Reshaping an antibody interface against an archaeal glutaredoxin

The target is a glutaredoxin from Archaea, a member of a family of small thiol-disulfide redox proteins, and the binder is an antibody Fv.

Target sequence: MTKKIKIYTLPWCPHCNSLKEYLKKNKHEFENINVEEDDEAAEDIIERTGQDGFPIIVIDDEVIIGFDANKIEELLNKDK

Starting Fv: VH: EVQLQESGTELVKPGASVKISCKASGYTFTNVVYHWVKQRPEQGLEWIGYIDLGDGDTKYNEKFKVKATLTADQSSSTAYMQLNSLTSEDSAVYFCKRSRTPFSRMDYWGQGTTLTVSS VL: DIELTQSPSSLSASLGGKVTITCKASQDVSRFFGWYQHKPGKGPRLLIHYAKFLGPGIPSRFRGSGSGRDYSFSISNLEGGDIATYYCLQVRGSQTFGGGTKLEIK

Computed backbone of the complex, before any changes:
């Protein structure tokens, strides 16, 4: 069963770029939302999380604030 | 609730160095970012830089890149700023602030550390 | 560097009144923008983040708006506890504070 990964990012944020590189290197597919290009998505995720710092990672319905590789792998391996 | 406790008031001589601390209490840390801000009465607030405790990453305002060195001790949840080659221009109140990511306004502020550099 | 021009530098207003403070950025900051209250002897307090969202525990009589380079902040139903200096802050890439606005209430 493949978990869906959605990331909310900024193109000028180093941690966002590191997150993208990490996901690609580990062959995890993901949807990227550029929050500067999608005001509605930006406002929705800020309202949902109470946080205005990026990246924000959503794996199925679980949320991670900031780039945390250990937490990402923990959530991706939860049902194994 | 998070509280940031900064080191107390410092009185130092020109040319010296000083190390200011900022310790968080109220919970344990993972992947947090400390910023430092300088306040002088007629010059408002200036951002100095940040240190990310998760990976040790630092970024400095170019104005402060030589003046300030940011370090941290993750085990004690303490961030440090060392200021070198002090002059009267370094006399200010220095705030630490903490956030979960480098570019977040959802942050907590210390009470400030007053540094006086007297000739 | 991104410069912020905050206006006015000082204000005097009456209890129960309303004040408006503006801040103009030298370039587009994409609503990575906030407003802070600062009282002597205390750390700054977050009022508004992402241009329009209230900080934790901040009453709705504080309001922020704006996008691009132009941002606005208002306080309605002024109380004596609102005597403070107010700062805008942009965080798109680097961080820059506005020059501040000192609020007096008579």
């Amino acid at each position: 069963m493949t978990k869906k990964i959605k990331i909310y990012t900024l193109p000028w944020c180093p941690h966002c770029n590191s997150l993208k590189e990490y996901l690609k290197k580990n062959k995890h597919e993901f949807e990227n939302i550029n929050v500067e290009e999608d005001d509605e998505a930006a406002e929705d995720i800020i309202e949902r999380t109470g946080q205005d710092g990026f990246p924000i990672i959503v794996i199925d319905d679980e949320v991670i604030i900031g780039f945390d590789a250990n937490k990402i792998e923990e959530l991706l391996n939860k049902d194994k | 609730e998070v509280q940031l406790q900064e080191s107390g008031t410092e009185l130092v001589k020109p040319g010296a160095s000083v190390k200011i601390s900022c310790k968080a209490s109220g919970y344990t840390f993972t992947n947090v970012v400390y910023h430092w801000v300088k306040q002088r009465p007629e010059q408002g607030l200036e951002w100095i830089g940040y240190i990310d405790l998760g990976d040790g990453d630092t970024k400095y305002n170019e104005k402060f890149k030589v003046k300030a060195t940011l370090t941290a001790d993750q085990s004690s949840s303490t961030a440090y700023m060392q200021l070198n080659s002090l002059t009267s221009e370094d006399s200010a109140v220095y705030f630490c602030k903490r956030s979960r990511t480098p570019f977040s306004r959802m942050d907590y502020w210390g009470q400030g550390t007053t540094l006086t550099v007297s000739s | 560097d991104i410069e912020l021009t905050q206006s006015p530098s000082s204000l005097s207003a009456s209890l129960g009144g309303k004040v408006t403070i503006t801040c103009k950025a030298s370039q587009d900051v994409s609503r990575f923008f906030g407003w802070y209250q600062h009282k002597p002897g205390k750390g700054p307090r977050l009022l508004i983040h992402y241009a329009k969202f209230l900080g934790p525990g901040i009453p709705s009589r504080f309001r922020g708006s704006g996008s691009g380079r132009d941002y606005s902040f208002s306080i309605s139903n002024l109380e004596g506890g609102d005597i403070a200096t107010y700062y805008c802050l942009q965080v798109r890439g680097s961080q820059t504070f506005g020059g501040g606005t000192k609020l007096e209430i008579k």

Numbering runs sequentially along each chain and follows no antibody scheme. Every structure and outcome here is a computed prediction, not a laboratory measurement.

The site on the target takes in Leu10, Trp12, Cys13 and His15, an acidic stretch carrying Glu36, Asp39 and Glu43, the helical residues Ala42 and Ile46, and the loop from Gln51 to Pro55, with Ile65 on a nearby strand. The heavy chain works mainly through CDR-H3, along that loop and against Trp12 and Cys13, while the light chain covers the acidic stretch and the helix. Each mutant is built from, and compared with, the incumbent, the best design so far.

The first mutant carries light-chain Lys52Arg and Phe53Val in CDR-L2. Lys52 lies against the target's Glu43 and forms a salt bridge with it, and Phe53 covers Glu43 and Ile46. Predicted affinity decreases sharply. Arg52 keeps the salt bridge, but Val53 reaches only Ile46, and neither lies against Glu43, which light-chain Tyr50 now contacts. Valine may be too short to cover the helix, though the arginine could share the blame.

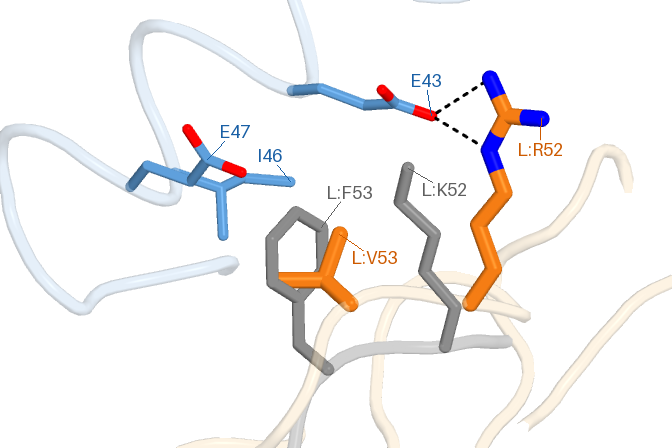
Light-chain Lys52Arg and Phe53Val beside target Glu43, Ile46 and Glu47, with old side chains in gray, new ones in orange and target residues in blue. Dashes in these pictures mark polar contacts in a single prediction; a bond that most other predictions lack is treated as absent in the text.

Next come light-chain Phe32Met and Tyr50Ser. Phe32 sits against the target's Leu10, Trp12 and Phe54, and Tyr50 against Ala42 and Ile46. This mutant is a poorer predicted binder. Met32 retains only Leu10 and Ser50 only Ile46. Other contacts go too, including the light-chain Arg31 salt bridge to Glu43 and the light-chain His49 hydrogen bond to target Asp52, so removing both rings seems to loosen the surrounding interface.

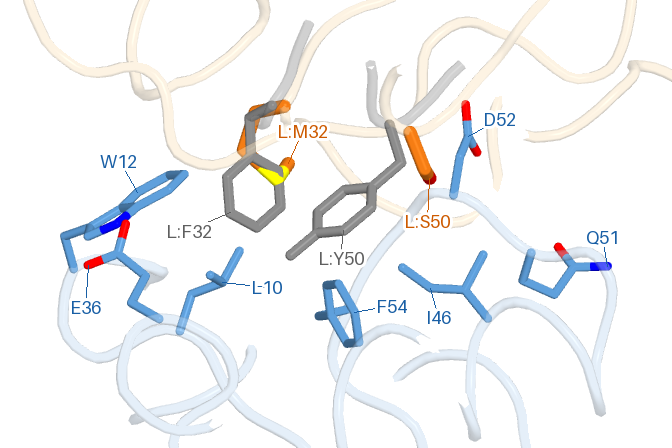
Light-chain Phe32Met and Tyr50Ser, with target Leu10, Trp12, Ile46 and Phe54.

Heavy-chain Ser104Thr is then paired with light-chain Tyr50Val, altering the serine that hydrogen-bonds to target Asp52 and the ring over Ala42 and Ile46. The pair comes out far behind in the prediction. The Fv has no reliable placement on the target, so there are no new contacts to read, and we cannot tell which substitution is responsible.

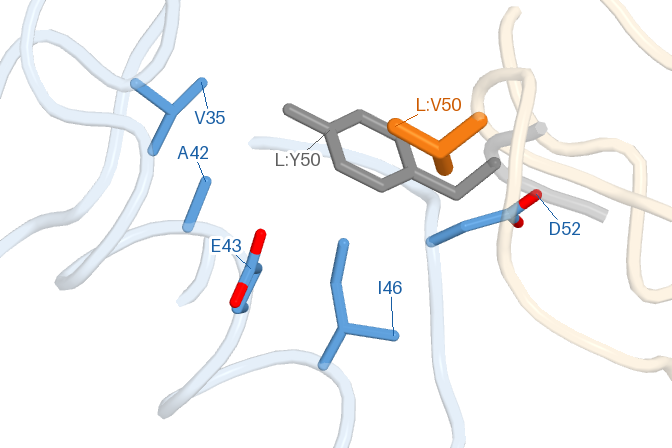
Light-chain Tyr50Val, with target Ala42, Glu43, Ile46 and Asp52.

The fourth mutant combines light-chain Arg31Tyr and Phe32Tyr in CDR-L1. Arg31 forms salt bridges with the target's Asp39 and Glu43, next to Phe32 in its hydrophobic patch. These substitutions are expected to reduce affinity greatly, and again the binding geometry is uncertain. Plausibly the acidic pair misses its positive partner, or the added hydroxyl at position 32 fits badly among nonpolar groups.

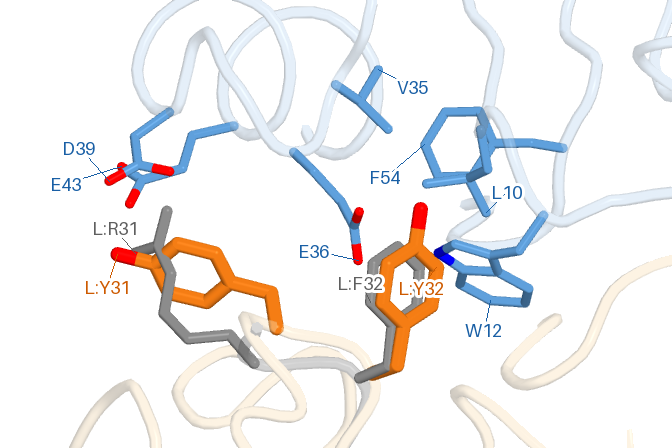
Light-chain Arg31Tyr and Phe32Tyr, laid onto the earlier design's pose, with target Leu10, Trp12, Asp39, Glu43 and Phe54.

Heavy-chain Ser104Ile comes with light-chain Gly93Asn. The serine hydrogen-bonds to target Asp52, and the glycine only grazes Trp12. Predicted affinity is essentially unchanged, and the starting design remains the incumbent. Ile104 just brushes Asp52, and Asn93 makes no consistent contact. The serine's hydrogen bond therefore looks dispensable, perhaps because other groups also hold Asp52.

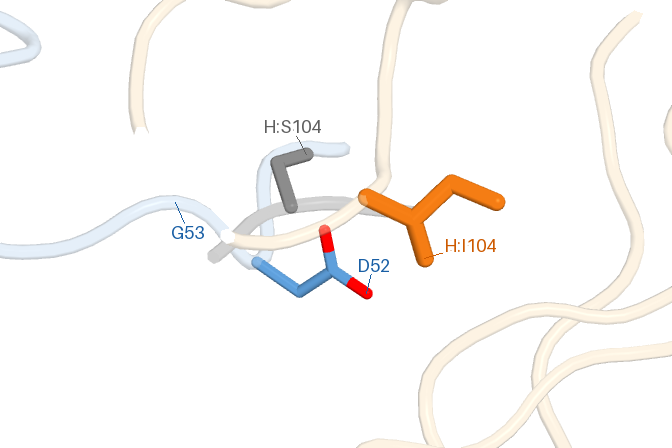
Heavy-chain Ser104Ile, with target Asp52 and Gly53.

The sixth mutant has heavy-chain Asn31Tyr and light-chain Tyr50Ile. Asn31 is at the rim, skimming the target's Phe67 and Asp68, while Tyr50 rests on the helix. It is a much poorer predicted binder, with no dependable bound arrangement. Suspicion falls on the repeated loss of Tyr50, although a bulky residue at the rim could also interfere.

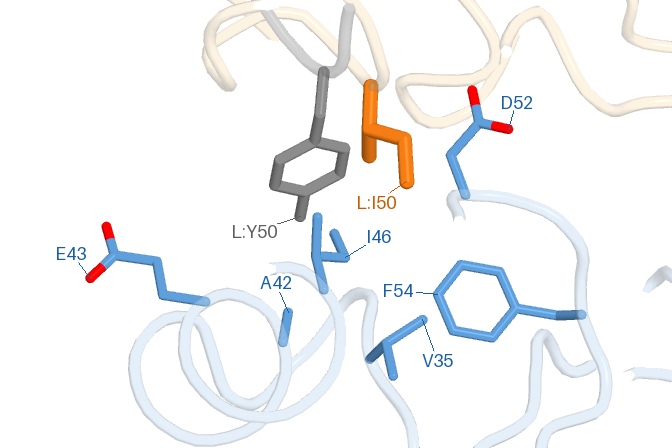
Light-chain Tyr50Ile, with target Ala42, Glu43, Ile46 and Phe54.

In CDR-H3, heavy-chain Arg105Phe and Met106Ile are tried together. Arg105 leans on target Asp52 and hydrogen-bonds to it through the backbone, and Met106 contacts Gln51. Predicted affinity increases, and this mutant becomes the incumbent. Phe105 and Ile106 make the same contacts as their predecessors, so the contacts do not explain the gain. A backbone hydrogen bond needs no particular side chain, however, and the arginine's charge appears unnecessary.

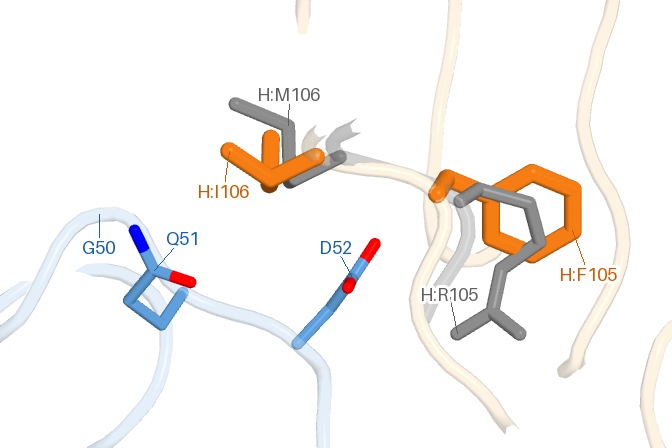
Heavy-chain Arg105Phe and Met106Ile, with target Gly50, Gln51 and Asp52.

On that background come heavy-chain Thr101Gln and light-chain Phe32Leu. Thr101 touches only the target's Gly53, while Phe32 spans Leu10, Trp12 and Phe54. The mutant comes out ahead in the prediction, and both substitutions are carried forward. Gln101 hydrogen-bonds to the backbone of Gly53 and Pro55 and lies against Gly53, Phe54 and Ile65. Leu32 keeps Trp12, and light-chain Arg31 settles against Glu43. The likeliest benefit is that glutamine's longer arm brings an amide to backbone groups that threonine cannot reach, though its effect is not separated from the leucine's.

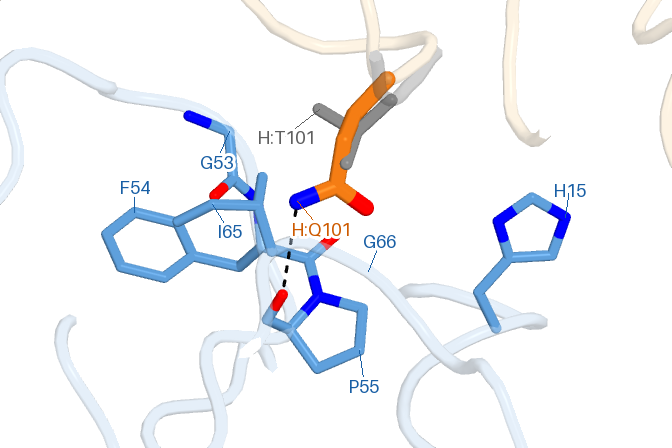
Heavy-chain Thr101Gln, with target Gly53, Phe54, Pro55 and Ile65.

The ninth mutant introduces heavy-chain Phe105Trp and light-chain Tyr50Asn, changing the rings against target Asp52 and against Ala42 and Ile46, respectively. A large drop in predicted affinity follows. Trp105 behaves like the phenylalanine, and Asn50 keeps Ile46 and hydrogen-bonds to the Asp52 backbone, but gives up Ala42. The heavy chain gains bonds to Phe67 and Asp52, yet its Asp55 loses His15 and its Arg100 loses Ile65. This suggests a shift of the whole Fv that the new hydrogen bonds do not repay.

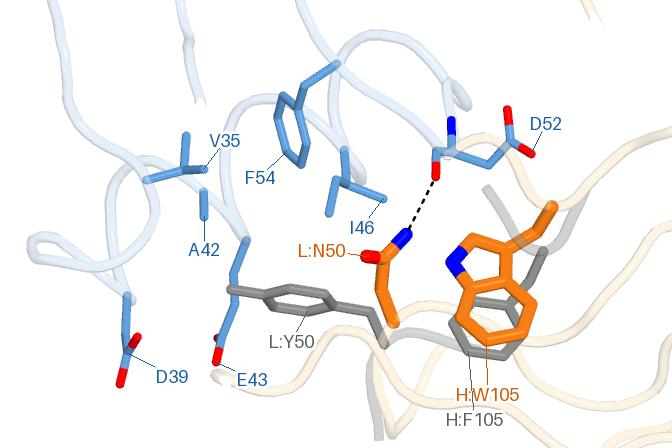
Light-chain Tyr50Asn and heavy-chain Phe105Trp, with target Ala42, Ile46 and Asp52.

Heavy-chain Phe105Asn is next, with light-chain Ser30Thr. Phe105 has its side-chain contact and backbone bond with target Asp52, and Ser30 at this stage simply rests against Glu36. The pair is expected to enhance affinity and takes over as the incumbent. Asn105 keeps just the backbone bond, Thr30 both contacts and hydrogen-bonds to Glu36, and light-chain Tyr50 now reaches Asp52. Threonine's methyl may steady its hydroxyl, and a smaller residue at 105 may let the tyrosine approach.

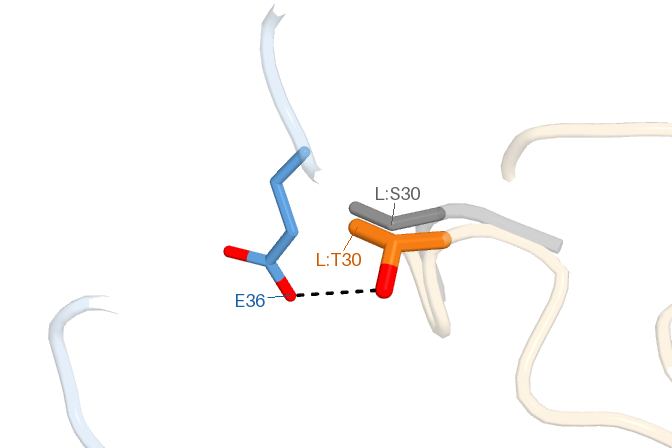
Light-chain Ser30Thr, with target Glu36.

Then come heavy-chain Gln101Tyr and light-chain Phe53Met, replacing the amide bonded to the target's Gly53 and Pro55 and the ring over Glu43 and Ile46. The prediction puts this mutant about level with the incumbent, which stays. Tyr101 spreads from Gln51 across to Ile65 and Gly66, with hydrogen bonds to the backbone of Pro55 and Gly66. Met53 preserves both helix contacts. Each seems to do the old residue's job, and the wider footprint brings no evident advantage.

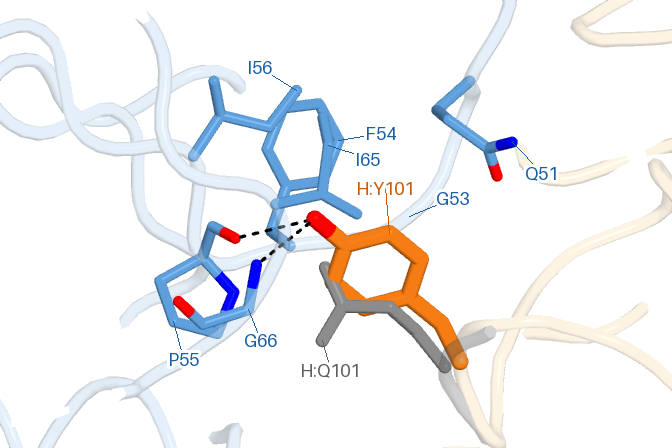
Heavy-chain Gln101Tyr, with target Gln51, Gly53, Pro55, Ile65 and Gly66.

The twelfth mutant joins light-chain Tyr50Ile and Phe53Tyr. Tyr50 now contacts the target's Ala42, Ile46 and Asp52, and Phe53 covers Glu43 and Ile46. Predicted affinity decreases. Ile50 loses Ala42, while Tyr53 trades Glu43 for a hydrogen bond to Glu47, and light-chain Lys52 no longer lies against Glu43. An exposed hydrogen bond probably cannot make up for thinner coverage of the helix. Every replacement of Tyr50 has fared worse, though always with a second substitution.

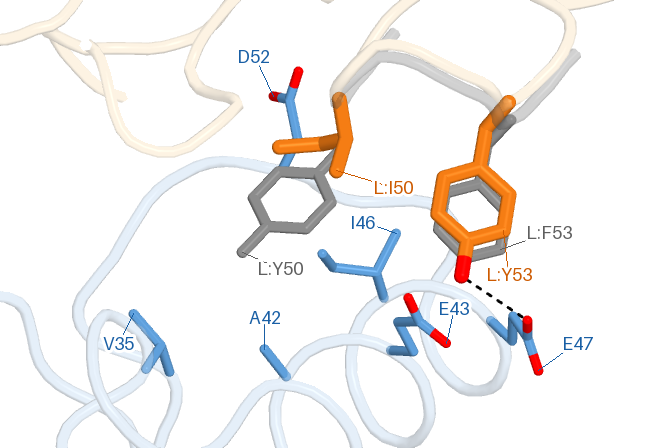
Light-chain Tyr50Ile and Phe53Tyr, with target Ala42, Glu43, Ile46, Glu47 and Asp52.

Heavy-chain Ser104Tyr and Asn105Lys change neighbours that both hydrogen-bond to target Asp52, through the side chain and the backbone respectively. This mutant falls well behind in the prediction. Lys105 adds a salt bridge to Asp52, but Tyr104 moves to Gln51 and Gly53. Heavy-chain Gln101 loses its bonds to the target backbone, and heavy-chain Asp55 its bond to His15. Since isoleucine was tolerated at 104, the trouble may be the larger ring crowding Gln101 out of place.

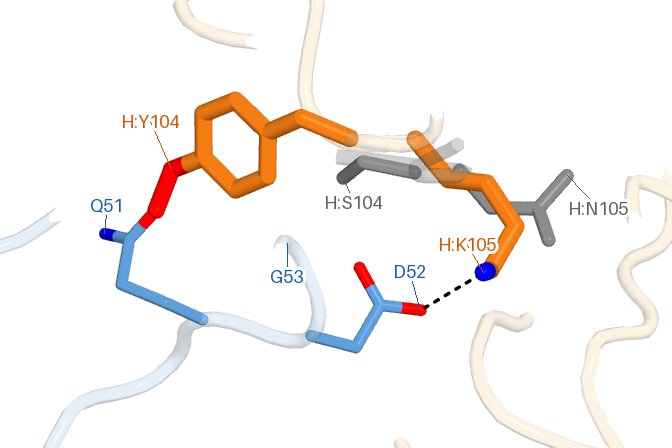
Heavy-chain Ser104Tyr and Asn105Lys, with target Gln51, Asp52 and Gly53.

Light-chain Arg31Lys and Lys52Gly both involve the acidic stretch, where Arg31 pairs with the target's Asp39 and Glu43, and Lys52 with Glu43. Predicted affinity holds about steady, so the incumbent is kept. Lys31 maintains both salt bridges, while Gly52 has no lasting contact. A positive charge at 31 appears sufficient for this pair of acids.

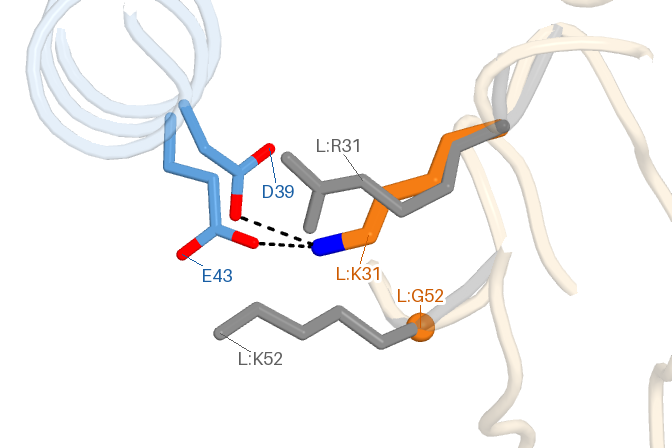
Light-chain Arg31Lys and Lys52Gly, with target Asp39 and Glu43.

The fifteenth mutant carries light-chain Lys52Glu and Arg92Leu. Lys52 pairs with the target's Glu43, and Arg92 lies against Trp12 while forming a salt bridge with Glu36. The combination is expected to reduce affinity substantially. Glu52 puts a negative charge beside Glu43, and Leu92 keeps Trp12 but not the salt bridge. Light-chain Thr30 also loses its bond to Glu36, and Leu32 a contact it had made with Leu10. As glycine was tolerated at 52, the likely costs are charge repulsion, the abandoned Glu36, or both.

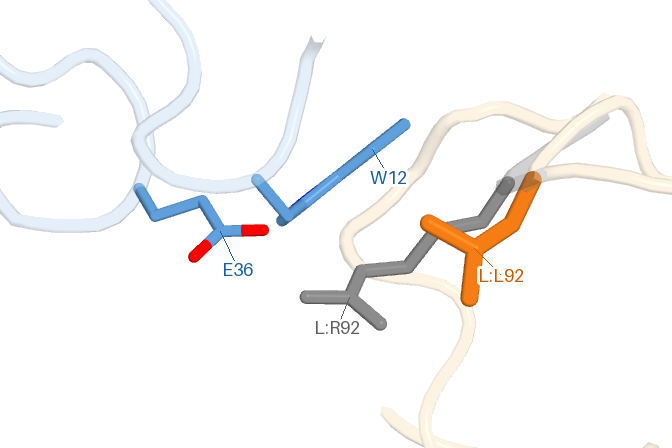
Light-chain Arg92Leu, with target Trp12 and Glu36.

The best design overall is the tenth mutant, with heavy-chain Thr101Gln, Arg105Asn and Met106Ile and light-chain Ser30Thr and Phe32Leu. It is a far better predicted binder than the start, and its interface is modelled with confidence.

Final Fv: VH: EVQLQESGTELVKPGASVKISCKASGYTFTNVVYHWVKQRPEQGLEWIGYIDLGDGDTKYNEKFKVKATLTADQSSSTAYMQLNSLTSEDSAVYFCKRSRQPFSNIDYWGQGTTLTVSS VL: DIELTQSPSSLSASLGGKVTITCKASQDVTRLFGWYQHKPGKGPRLLIHYAKFLGPGIPSRFRGSGSGRDYSFSISNLEGGDIATYYCLQVRGSQTFGGGTKLEIK

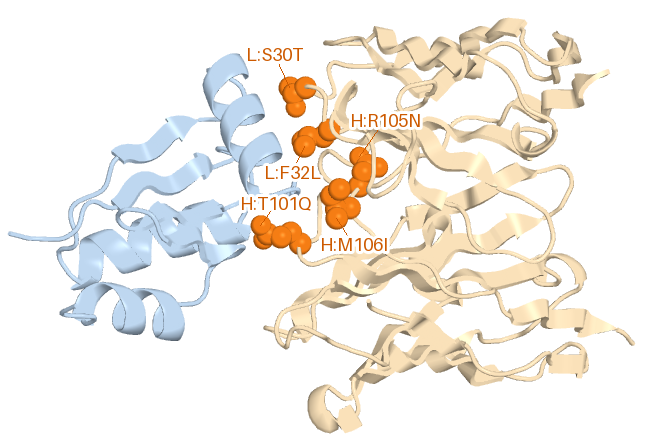
The whole final complex, with the target in pale blue, the binder in pale orange and side chains that differ from the start as orange spheres.

Bearing in mind that every substitution came with a partner, the predictions favor positive light-chain residues facing the target's acids: arginine or lysine at 31 for Asp39 and Glu43, and arginine at 92, supported by Thr30, for Glu36. Over the helix they favor light-chain Tyr50 and a sizeable nonpolar residue at 53, phenylalanine or methionine. Leucine suffices at light-chain 32, against Leu10 and Trp12.

On the heavy chain, they favor a long hydrogen-bonding side chain at 101, glutamine or tyrosine, to reach the backbone around Pro55. Position 105 holds target Asp52 through its backbone and does well as asparagine, with Ile106 against Gln51. Heavy-chain Asp55 at His15, Arg100 at Ile65 and Phe103 at Trp12 and Cys13, like light-chain His49 at Asp52, belong to the interface but were never varied. The predictions argue against replacing light-chain Tyr50, shortening light-chain 53, putting a large ring at heavy-chain 104, removing the charge at light-chain 31 or 92, and setting an acid beside Glu43.